Designing a minibinder against a butterfly zinc finger DNA binding protein

The target was a zinc finger DNA binding protein from Papilionoidea, or possibly one domain of it.

Target sequence: MWRVISIDFLNLDSTPVKATDSFDDLTGIDAQNVTLRRFHPTASKPTTPTKPDASYTPETGRDFVLRSEFSSMIRDEIRTAIRDIFDEEFSKIKRQVLEFQESISYMNKQFEIAVSDIKLCTESTKQLEIENTALKSKVHDLEARLAQVEQDARQTNLEIHCLPEHKQENLVNTVLQLAKVVSFPLTDNDILSCNRVQKFNPKSKMPRTVICRLPSRLKRDNLLAAVLSFNKANPKQKLNTKLLGYGDAESPVYVSEHLTPANRSLHAATRIKAKEKQYKFVWVRNGKIFVRKDESSPALVIAHMDALKKLIN

Starting sequence of the 66-residue minibinder: MSRPAEELRRMIRQLAADEEMDLEDKAHALNLAWDAASEALGGRIPPELDEEARRQFEEFAEEWRR

Backbone model:
Amino acid sequence: MWRVISIDFLNLDSTPVKATDSFDDLTGIDAQNVTLRRFHPTASKPTTPTKPDASYTPETGRDFVLRSEFSSMIRDEIRTAIRDIFDEEFSKIKRQVLEFQESISYMNKQFEIAVSDIKLCTESTKQLEIENTALKSKVHDLEARLAQVEQDARQTNLEIHCLPEHKQENLVNTVLQLAKVVSFPLTDNDILSCNRVQKFNPKSKMPRTVICRLPSRLKRDNLLAAVLSFNKANPKQKLNTKLLGYGDAESPVYVSEHLTPANRSLHAATRIKAKEKQYKFVWVRNGKIFVRKDESSPALVIAHMDALKKLIN
Amino acid sequence: MSRPAEELRRMIRQLAADEEMDLEDKAHALNLAWDAASEALGGRIPPELDEEARRQFEEFAEEWRR
């Protein structure tokens, strides 16, 4: 299409190969005259004497006058015929030139429309890219704010992991027993709610996490601290299912802050990456995930998955 | 498979292949990853993947008892 629109391809400047030379050839046909051969009749000297000058002059003179008049008449008719042919062919060429001018004018209009449309499309695309970038930035900011709000809503909650799931379980009593094991004073009134997370797959045998809501962040934090202290004081018998009264095979039980799904994934990935990079400490505080390489290193906050790429051995 | 399910499968395999983490840390990380996937999917973890997670957790727990 671009090459069809190119005026250089149609190039009226290709004039070095011209049809006008053909017209010049047609007008040159005038030089080809019809020749008459009866200029001098052989009977110019008659046997009967007449006026000699009239006999020679009139027939020869008549032949010259007739040849001259006939030659002039033929020449005029040939000139008229050639002029008529030339005018007809020139009119055809004029019509063709006018048709080409109209086509070029139309193509120029279509080209101007196309250029105008391209300019409008380019400007619209540029504006849409600006808006898209601004919207992506706004979505990113709103996602971060939502994540913070969701995490703040969980600030009084505990996650209790790996508790064997039984149909007739009493989770309130289990949490009270947990508190008793770690020597933390807790009563029924201190447990505002205690439920397992929603289960949509009844065939799953993975124990669902228990979410326990306490009256305040301070009480939540103090219970977590009690669990940590118990585990430090009892390195050979840390918090486990047997201490909580389960009859099943003994397995570890974990208590942590209630994290959003994104922060739980981040916490799990952080523990793996920190171990790979020889970071000694990984912990969660106020819904934030921290790592520290050793006792003399500063703590780093892991706010997103990309931060894990920056951990250095 | 969905993005949360792919993340869970990757984590299970990373934990199973890791030889340096303590078993308690492995079991904890596995449980965290499973919980995250379960909540993100509304509990609709693919059954094969759910069983893989359970089996791996039991393996860590059995080894931990020793």
């Amino acid at each position: 299409m671009w090459r069809v629109i190119s005026i250089d391809f149609l190039n009226l400047d290709s004039t070095p190969v011209k049809a006008t030379d053909s017209f010049d050839d047609l007008t040159g046909i005038d030089a080809q005259n019809v020749t008459l051969r009866r200029f001098h009749p052989t009977a110019s000297k008659p046997t009967t004497p007449t006026k000699p000058d009239a006999s020679y002059t009139p027939e020869t003179g008549r032949d010259f006058v007739l040849r001259s008049e006939f030659s002039s008449m033929i020449r005029d008719e040939i000139r008229t015929a050639i002029r008529d042919i030339f005018d007809e062919e020139f009119s055809k060429i004029k019509r063709q030139v006018l048709e080409f001018q109209e086509s070029i004018s139309y193509m120029n209009k279509q080209f101007e429309i196309a250029v105008s449309d391209i300019k409008l499309c380019t400007e619209s695309t540029k504006q849409l890219e600006i808006e898209n970038t601004a919207l992506k930035s706004k979505v990113h900011d709103l996602e971060a704010r939502l994540a913070q709000v969701e995490q703040d809503a969980r600030q009084t909650n505990l996650e209790i992991h790996c508790l064997p799931e039984h149909k007739q379980e009493n989770l309130v009593n289990t949490v009270l027993q947990l508190a008793k094991v770690v020597s933390f004073p807790l009563t029924d009134n201190d447990i505002l709610s205690c439920n397992r997370v929603q289960k949509f797959n009844p065939k799953s045998k993975m124990p669902r996490t228990v979410i326990c809501r306490l009256p305040s962040r301070l009480k939540r934090d103090n219970l977590l601290a009690a669990v940590l202290s118990f585990n430090k004081a009892n390195p050979k018998q840390k918090l486990n299912t047997k201490l909580l009264g389960y009859g099943d095979a003994e397995s570890p039980v974990y208590v942590s802050e209630h994290l959003t799904p994104a922060n739980r994934s981040l916490h799990a990935a952080t523990r793996i990456k920190a171990k790979e990079k020889q970071y000694k400490f990984v912990w969660v505080r106020n819904g934030k995930i921290f790592v520290r390489k050793d006792e003399s290193s500063p703590a780093l906050v892991i706010a997103h998955m990309d931060a894990l790429k920056k951990l250095i051995n | 498979m969905s993005r949360p399910a792919e993340e869970l499968r990757r984590m299970i395999r990373q934990l199973a292949a890791d030889e340096e983490m303590d078993l308690e840390d492995k079991a904890h990380a596995l449980n965290l990853a499973w919980d995250a996937a379960s909540e993100a999917l509304g509990g609709r973890i693919p059954p094969e993947l759910d069983e893989e997670a359970r089996r791996q957790f039991e393996e860590f727990a059995e080894e931990w008892r020793r």

Every structure here was predicted, and every effect on binding was judged by scoring the modelled interface, not by measurement.

The first mutant combined N31F and D35E in the binder's second helix, and its predicted binding was much stronger than the starting design's. N31 had hydrogen-bonded to target H161 and rested against H161 and C162. F31 gave up the bond but kept both neighbours and also reached target M206. E35 kept the aspartate's hydrogen bond to target T209, lost the one to H161, and formed a salt bridge with R264, despite lying near the acidic E159. Binder H28 took over hydrogen bonding to H161. Broader nonpolar packing and a longer reach to the arginine may both have helped, but their effects could not be separated. Both substitutions were carried forward.

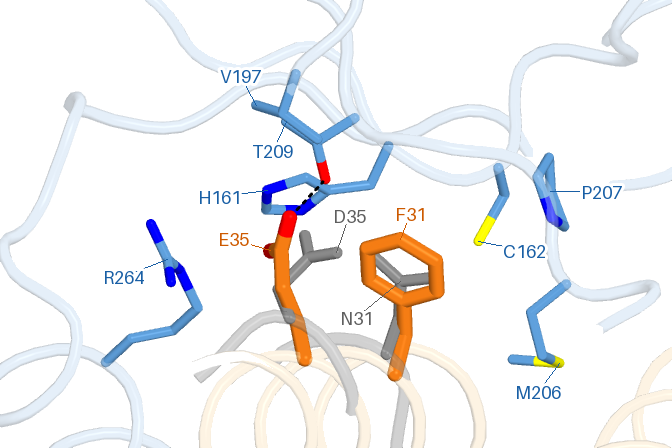
N31F and D35E near target H161, C162, M206, T209 and R264, with old side chains gray, new ones orange and target residues blue. These views use one predicted model apiece and draw its polar contacts as dashes; the text goes by what most predictions agree on, which may be fewer bonds.

With S38E, further along the same helix, the binder was predicted to bind more tightly. Serine had only grazed target F200, whereas glutamate lay against it and hydrogen-bonded to the backbone of target N201. A longer side chain with a polar tip apparently suited this target loop, and E38 became part of the best design so far.

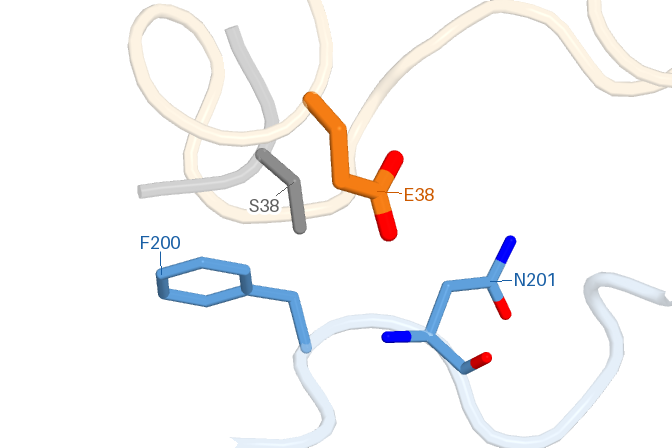
S38E beside target F200 and N201.

E38M replaced that glutamate and was inferior by the score. Methionine made contact with target F200 and N201, but the backbone hydrogen bond was gone. Length alone therefore seemed insufficient, with the carboxylate offering something that a nonpolar end could not. E38 stayed.

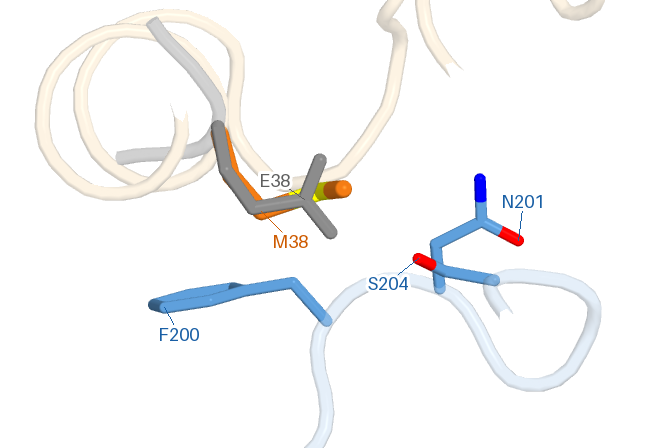
E38M with target F200, N201 and S204.

G43H, in the loop between the binder's second and third helices, weakened predicted binding. Like the glycine, histidine only brushed target F200 and N201, while elsewhere binder D18 lost touch with target K275. The local contacts did not explain the decline, and glycine was retained.

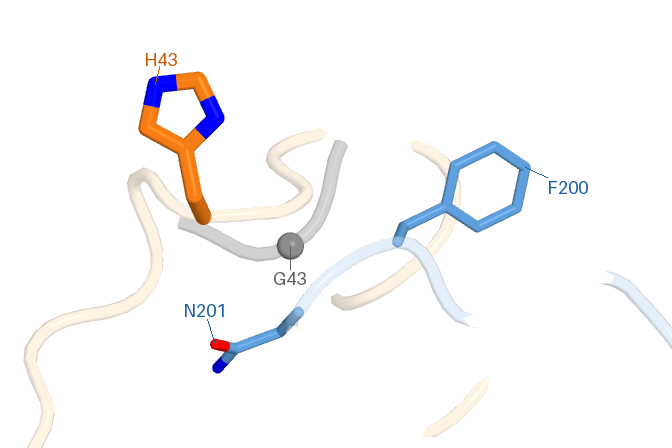
G43H near target F200 and N201.

At the adjacent loop position, G42L was predicted to be severely damaging and was discarded. G42 had made only glancing contact with target F200, and the mutant could not be placed on the target reliably. Glycine allows backbone angles that other residues adopt poorly, so leucine may have strained the turn or simply lacked room.

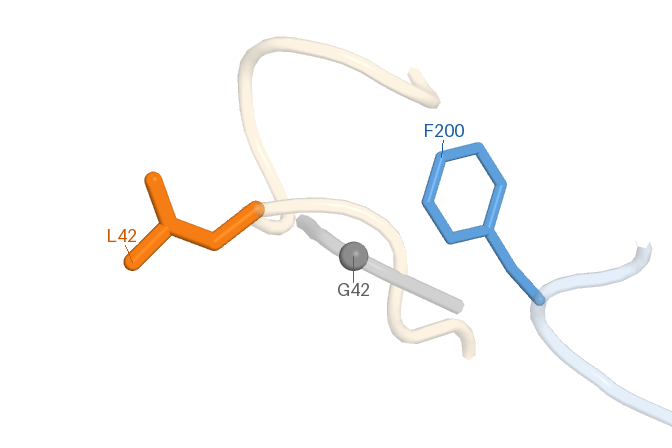
G42L overlaid on the earlier design's pose, beside target F200.

L32W, in the second helix, left predicted binding about the same. Leucine had sat loosely among target H161, H267, A268 and R271. Tryptophan nestled against target S256, L259, R264, H267 and V284 and donated a hydrogen bond to E159. Other contacts shifted, however: binder M11 traded target I272 for A268, and binder D18 and M21 both left target K275. The larger ring seemed to fit, but its gains may have been offset by these rearrangements. The best design so far kept L32.

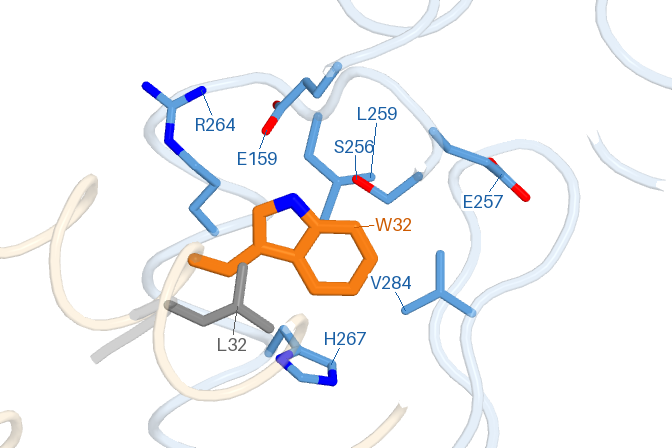
L32W among target E159, S256, L259, R264, H267 and V284.

Back in the binder's loop, the G43F mutant was far inferior by the score and was not kept. Glycine had lain at the edge of target F200 and N201, but with phenylalanine no dependable arrangement of the complex emerged. Together with the histidine result, this suggested that the loop needed glycine's small size or flexibility, even with an aromatic target residue nearby.

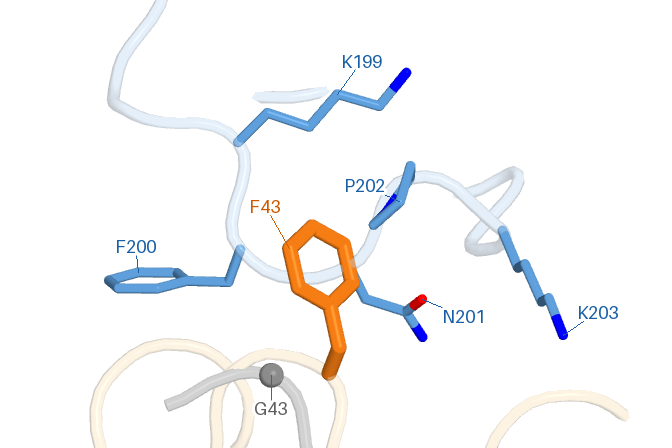
G43F superimposed on the earlier design's pose, alongside target K199 through K203.

The L32A mutant was predicted to bind more weakly than the best design so far. Alanine settled against target A268, which leucine had only skimmed, and binder E24, A27 and F31 came to rest on target Y254. Meanwhile the backbone hydrogen bond between binder E24 and Y254 disappeared, as did the bond from binder H28 to target H161. Leucine may have served as a spacer that held the helix in position for those bonds, and it remained.

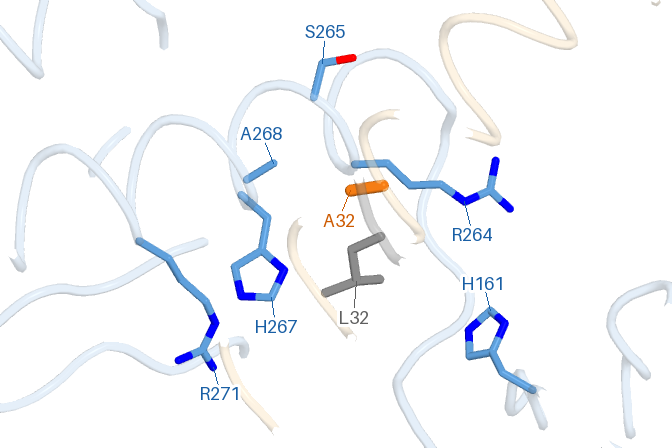
L32A with target H161, H267, A268 and R271.

A36G in the second helix and A53P in the third were made together, and predicted binding became much weaker. The alanines had been in marginal contact with target A268 and M206, respectively, and the mutant gave no trustworthy binding geometry. Glycine makes a helix less stable, and proline removes a backbone hydrogen bond donor, so damage to the binder's fold was plausible. Neither substitution could be blamed individually, and both were dropped.

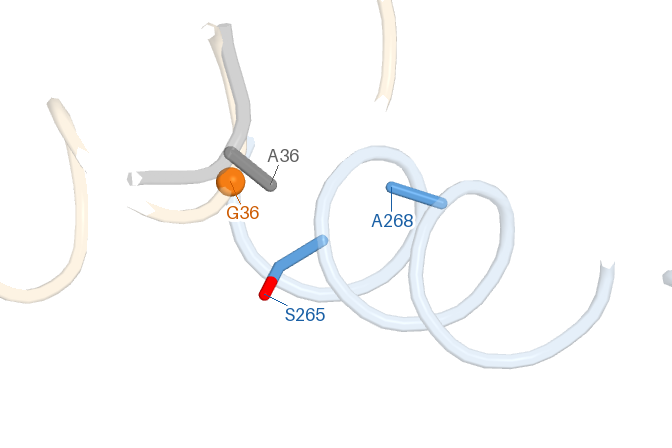
A36G near target S265 and A268.

The pairing of S2D, near the binder's amino terminus, with R54E in the third helix was predicted to be tolerated, with essentially no change. Neither residue at position 2 touched the target consistently. R54 had lain along target K205 and M206; E54 kept the M206 contact and hydrogen-bonded to the K205 backbone. Binder D50 switched its hydrogen bond from target S204 to N201. This target loop seemed able to accommodate either charge at position 54, but neither substitution was adopted.

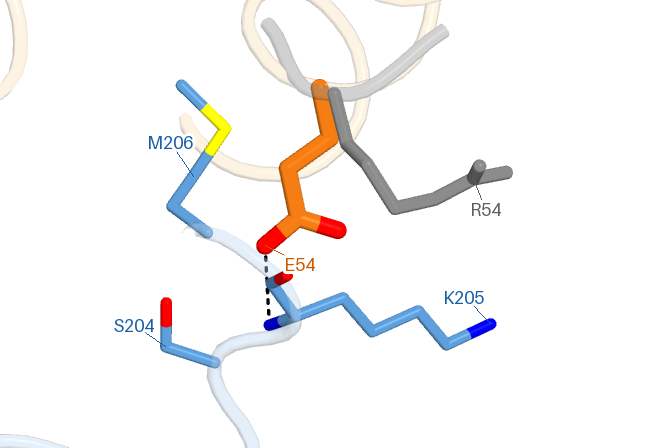
R54E beside target S204, K205 and M206.

W34Y exchanged one aromatic residue for another in the second helix, and the mutant was predicted to bind far more weakly. Tyrosine still met target M206, as tryptophan had, and added a hydrogen bond to target S204. However, binder D50 lost its own bond to S204, and binder R54 lost contact with M206. The hydroxyl may have displaced a useful partner, or the smaller ring may have covered the methionine less well. W34 was kept.

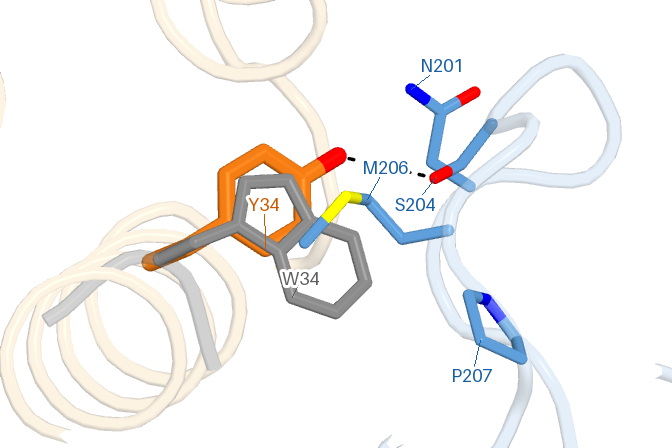
W34Y with target N201, S204, M206 and P207.

Predicted binding was weaker with G43D in the binder's loop. Where glycine had hardly engaged the target, aspartate formed a hydrogen bond between its own backbone and that of target F200, and binder E38 gained packing against target N201. These additions did not account for the outcome. Since histidine, phenylalanine and aspartate all fell short, a conformational preference for glycine seemed likely, and G43 stayed.

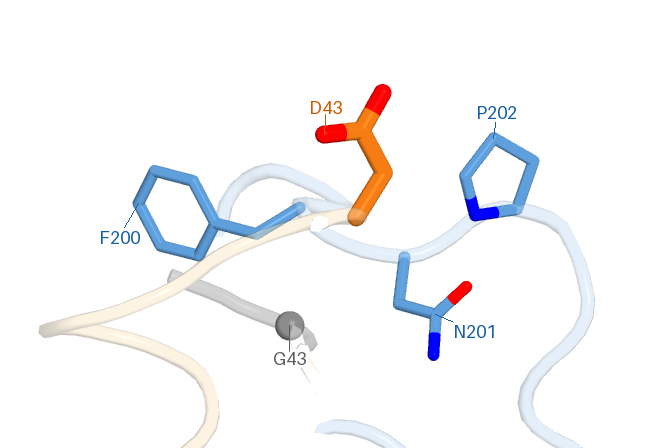
G43D next to target F200, N201 and P202.

L32D put an acid in the second helix and was predicted to be damaging. Unlike the loosely seated leucine, aspartate formed a salt bridge with target R264 and a hydrogen bond with H267, but it also approached the negative charge of target E159. As with alanine, the backbone hydrogen bond between binder E24 and target Y254 was lost. Repulsion and the cost of stripping water from a charge may have outweighed the new bonds. Across its variants, this position seemed to prefer a bulky, largely nonpolar residue, and leucine remained.

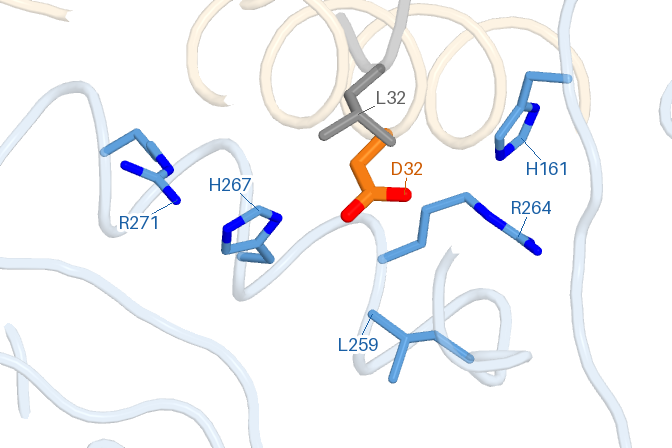
L32D among target H161, L259, R264, H267 and R271.

W64L, near the end of the third helix, was superior by the score. Tryptophan had spread across target N240, E250, S251 and P252, whereas leucine touched only P252. The salt bridge from binder R10 to target E276 and the contact between binder D18 and target K275 also disappeared. The contacts offered no clear reason for the gain, though a compact, helix-friendly residue may have sat more comfortably against the proline. This mutant became the best design so far.

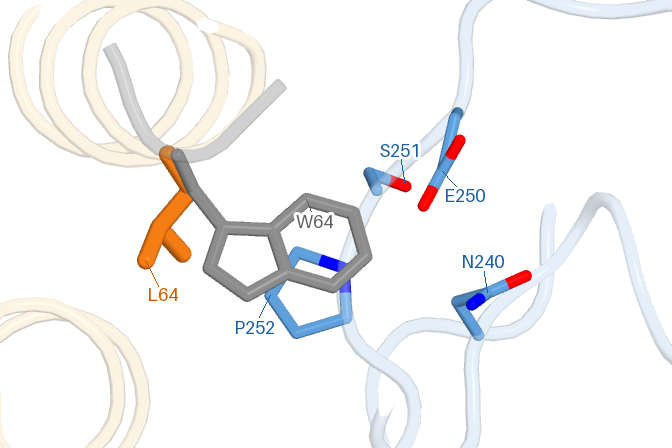
W64L against target N240, E250, S251 and P252.

E38S restored the original serine in the design now carrying L64, and predicted binding was much weaker. Glutamate had rested against target F200, which serine scarcely reached. The hydrogen bond to target N201 was already absent before this substitution, so glutamate's advantage probably did not depend on that bond alone. Taken with the methionine result, this pointed to a need for both reach and a polar or acidic tip. E38 was retained.

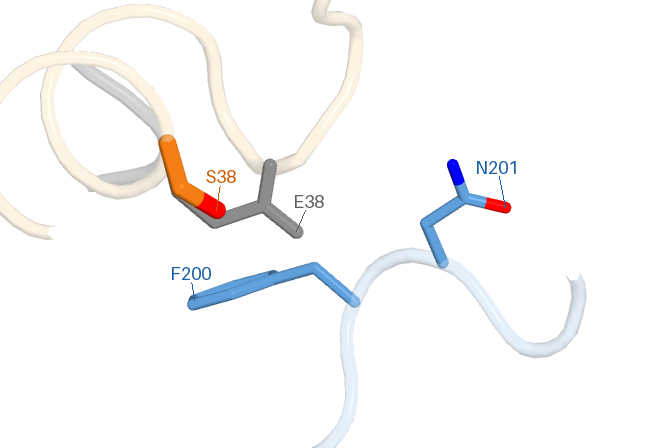
E38S beside target F200 and N201.

E35R reversed a charge in the second helix and was predicted to be highly damaging. Glutamate had made a salt bridge with target R264 and a hydrogen bond with target T209. Arginine lost both and placed its positive charge beside R264, and binder H28 lost its bond to target H161. Although the nearby target E159 was acidic, R264 appeared to set the charge preference here. E35 stayed.

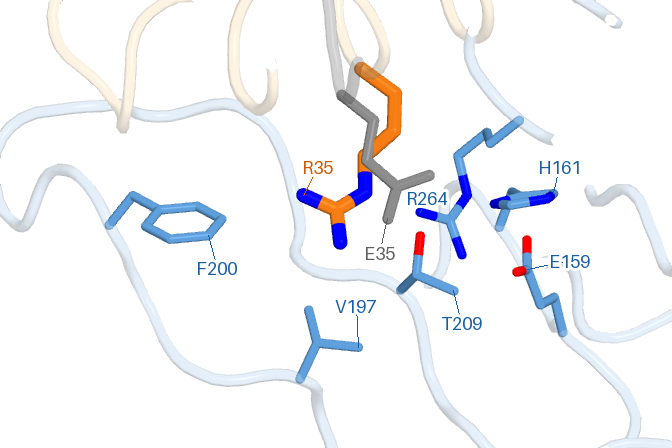
E35R among target E159, H161, T209 and R264.

D50N, in the third helix, was far inferior by the score and was set aside. Aspartate had touched target S204 and hydrogen-bonded to it, but the asparagine mutant's position on the target was too uncertain for contacts to be read. The two residues are almost the same size, so the charge or the hydrogen bond accepting ability of the carboxylate probably mattered, whether at the interface or within the binder.

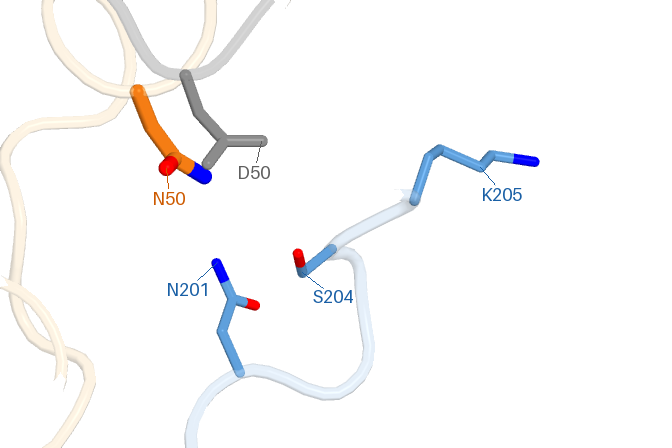
D50N near target N201, S204 and K205.

The best design overall carried N31F, D35E, S38E and W64L. Its interface was modelled with confidence, and it was predicted to bind much more tightly than the starting design.

Final sequence: MSRPAEELRRMIRQLAADEEMDLEDKAHALFLAWEAAEEALGGRIPPELDEEARRQFEEFAEELRR

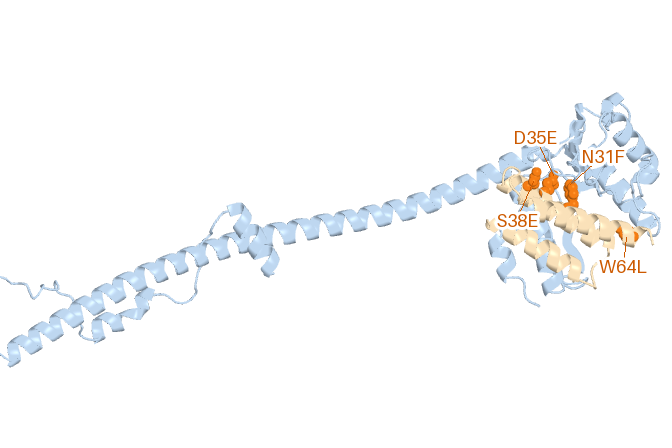
The whole final complex, with the target pale blue, the binder pale orange and the side chains that differ from the start as orange spheres.

The predictions favored a binder whose second helix carried the centre of the interface with aromatic and acidic side chains. Binder F31 covered target H161, C162 and M206, and binder W34 also lay against M206, where tyrosine was a poor replacement. Binder E35 and E39 paired with target R264, while binder E38 reached target F200 and outperformed both serine and methionine. Position 32 was best served by a large hydrophobic residue, either leucine or tryptophan. In the third helix, the predictions favored aspartate at 50 facing target S204 and leucine over tryptophan at 64 facing target P252, while position 54 appeared to accept either charge. Binder M11 and L15 against target I272, and binder E24 and H28 against target Y254, extended the interface but were never varied.

The predictions disfavored replacing the binder's loop glycines at 42 and 43, putting a positive charge at 35, using a small or acidic residue at 32, exchanging the acid at 50 for its amide, and introducing glycine and proline together into the helices. Additional contacts were not enough by themselves to strengthen predicted binding, particularly when existing hydrogen bonds to target H161, S204 or Y254 were lost without compensation.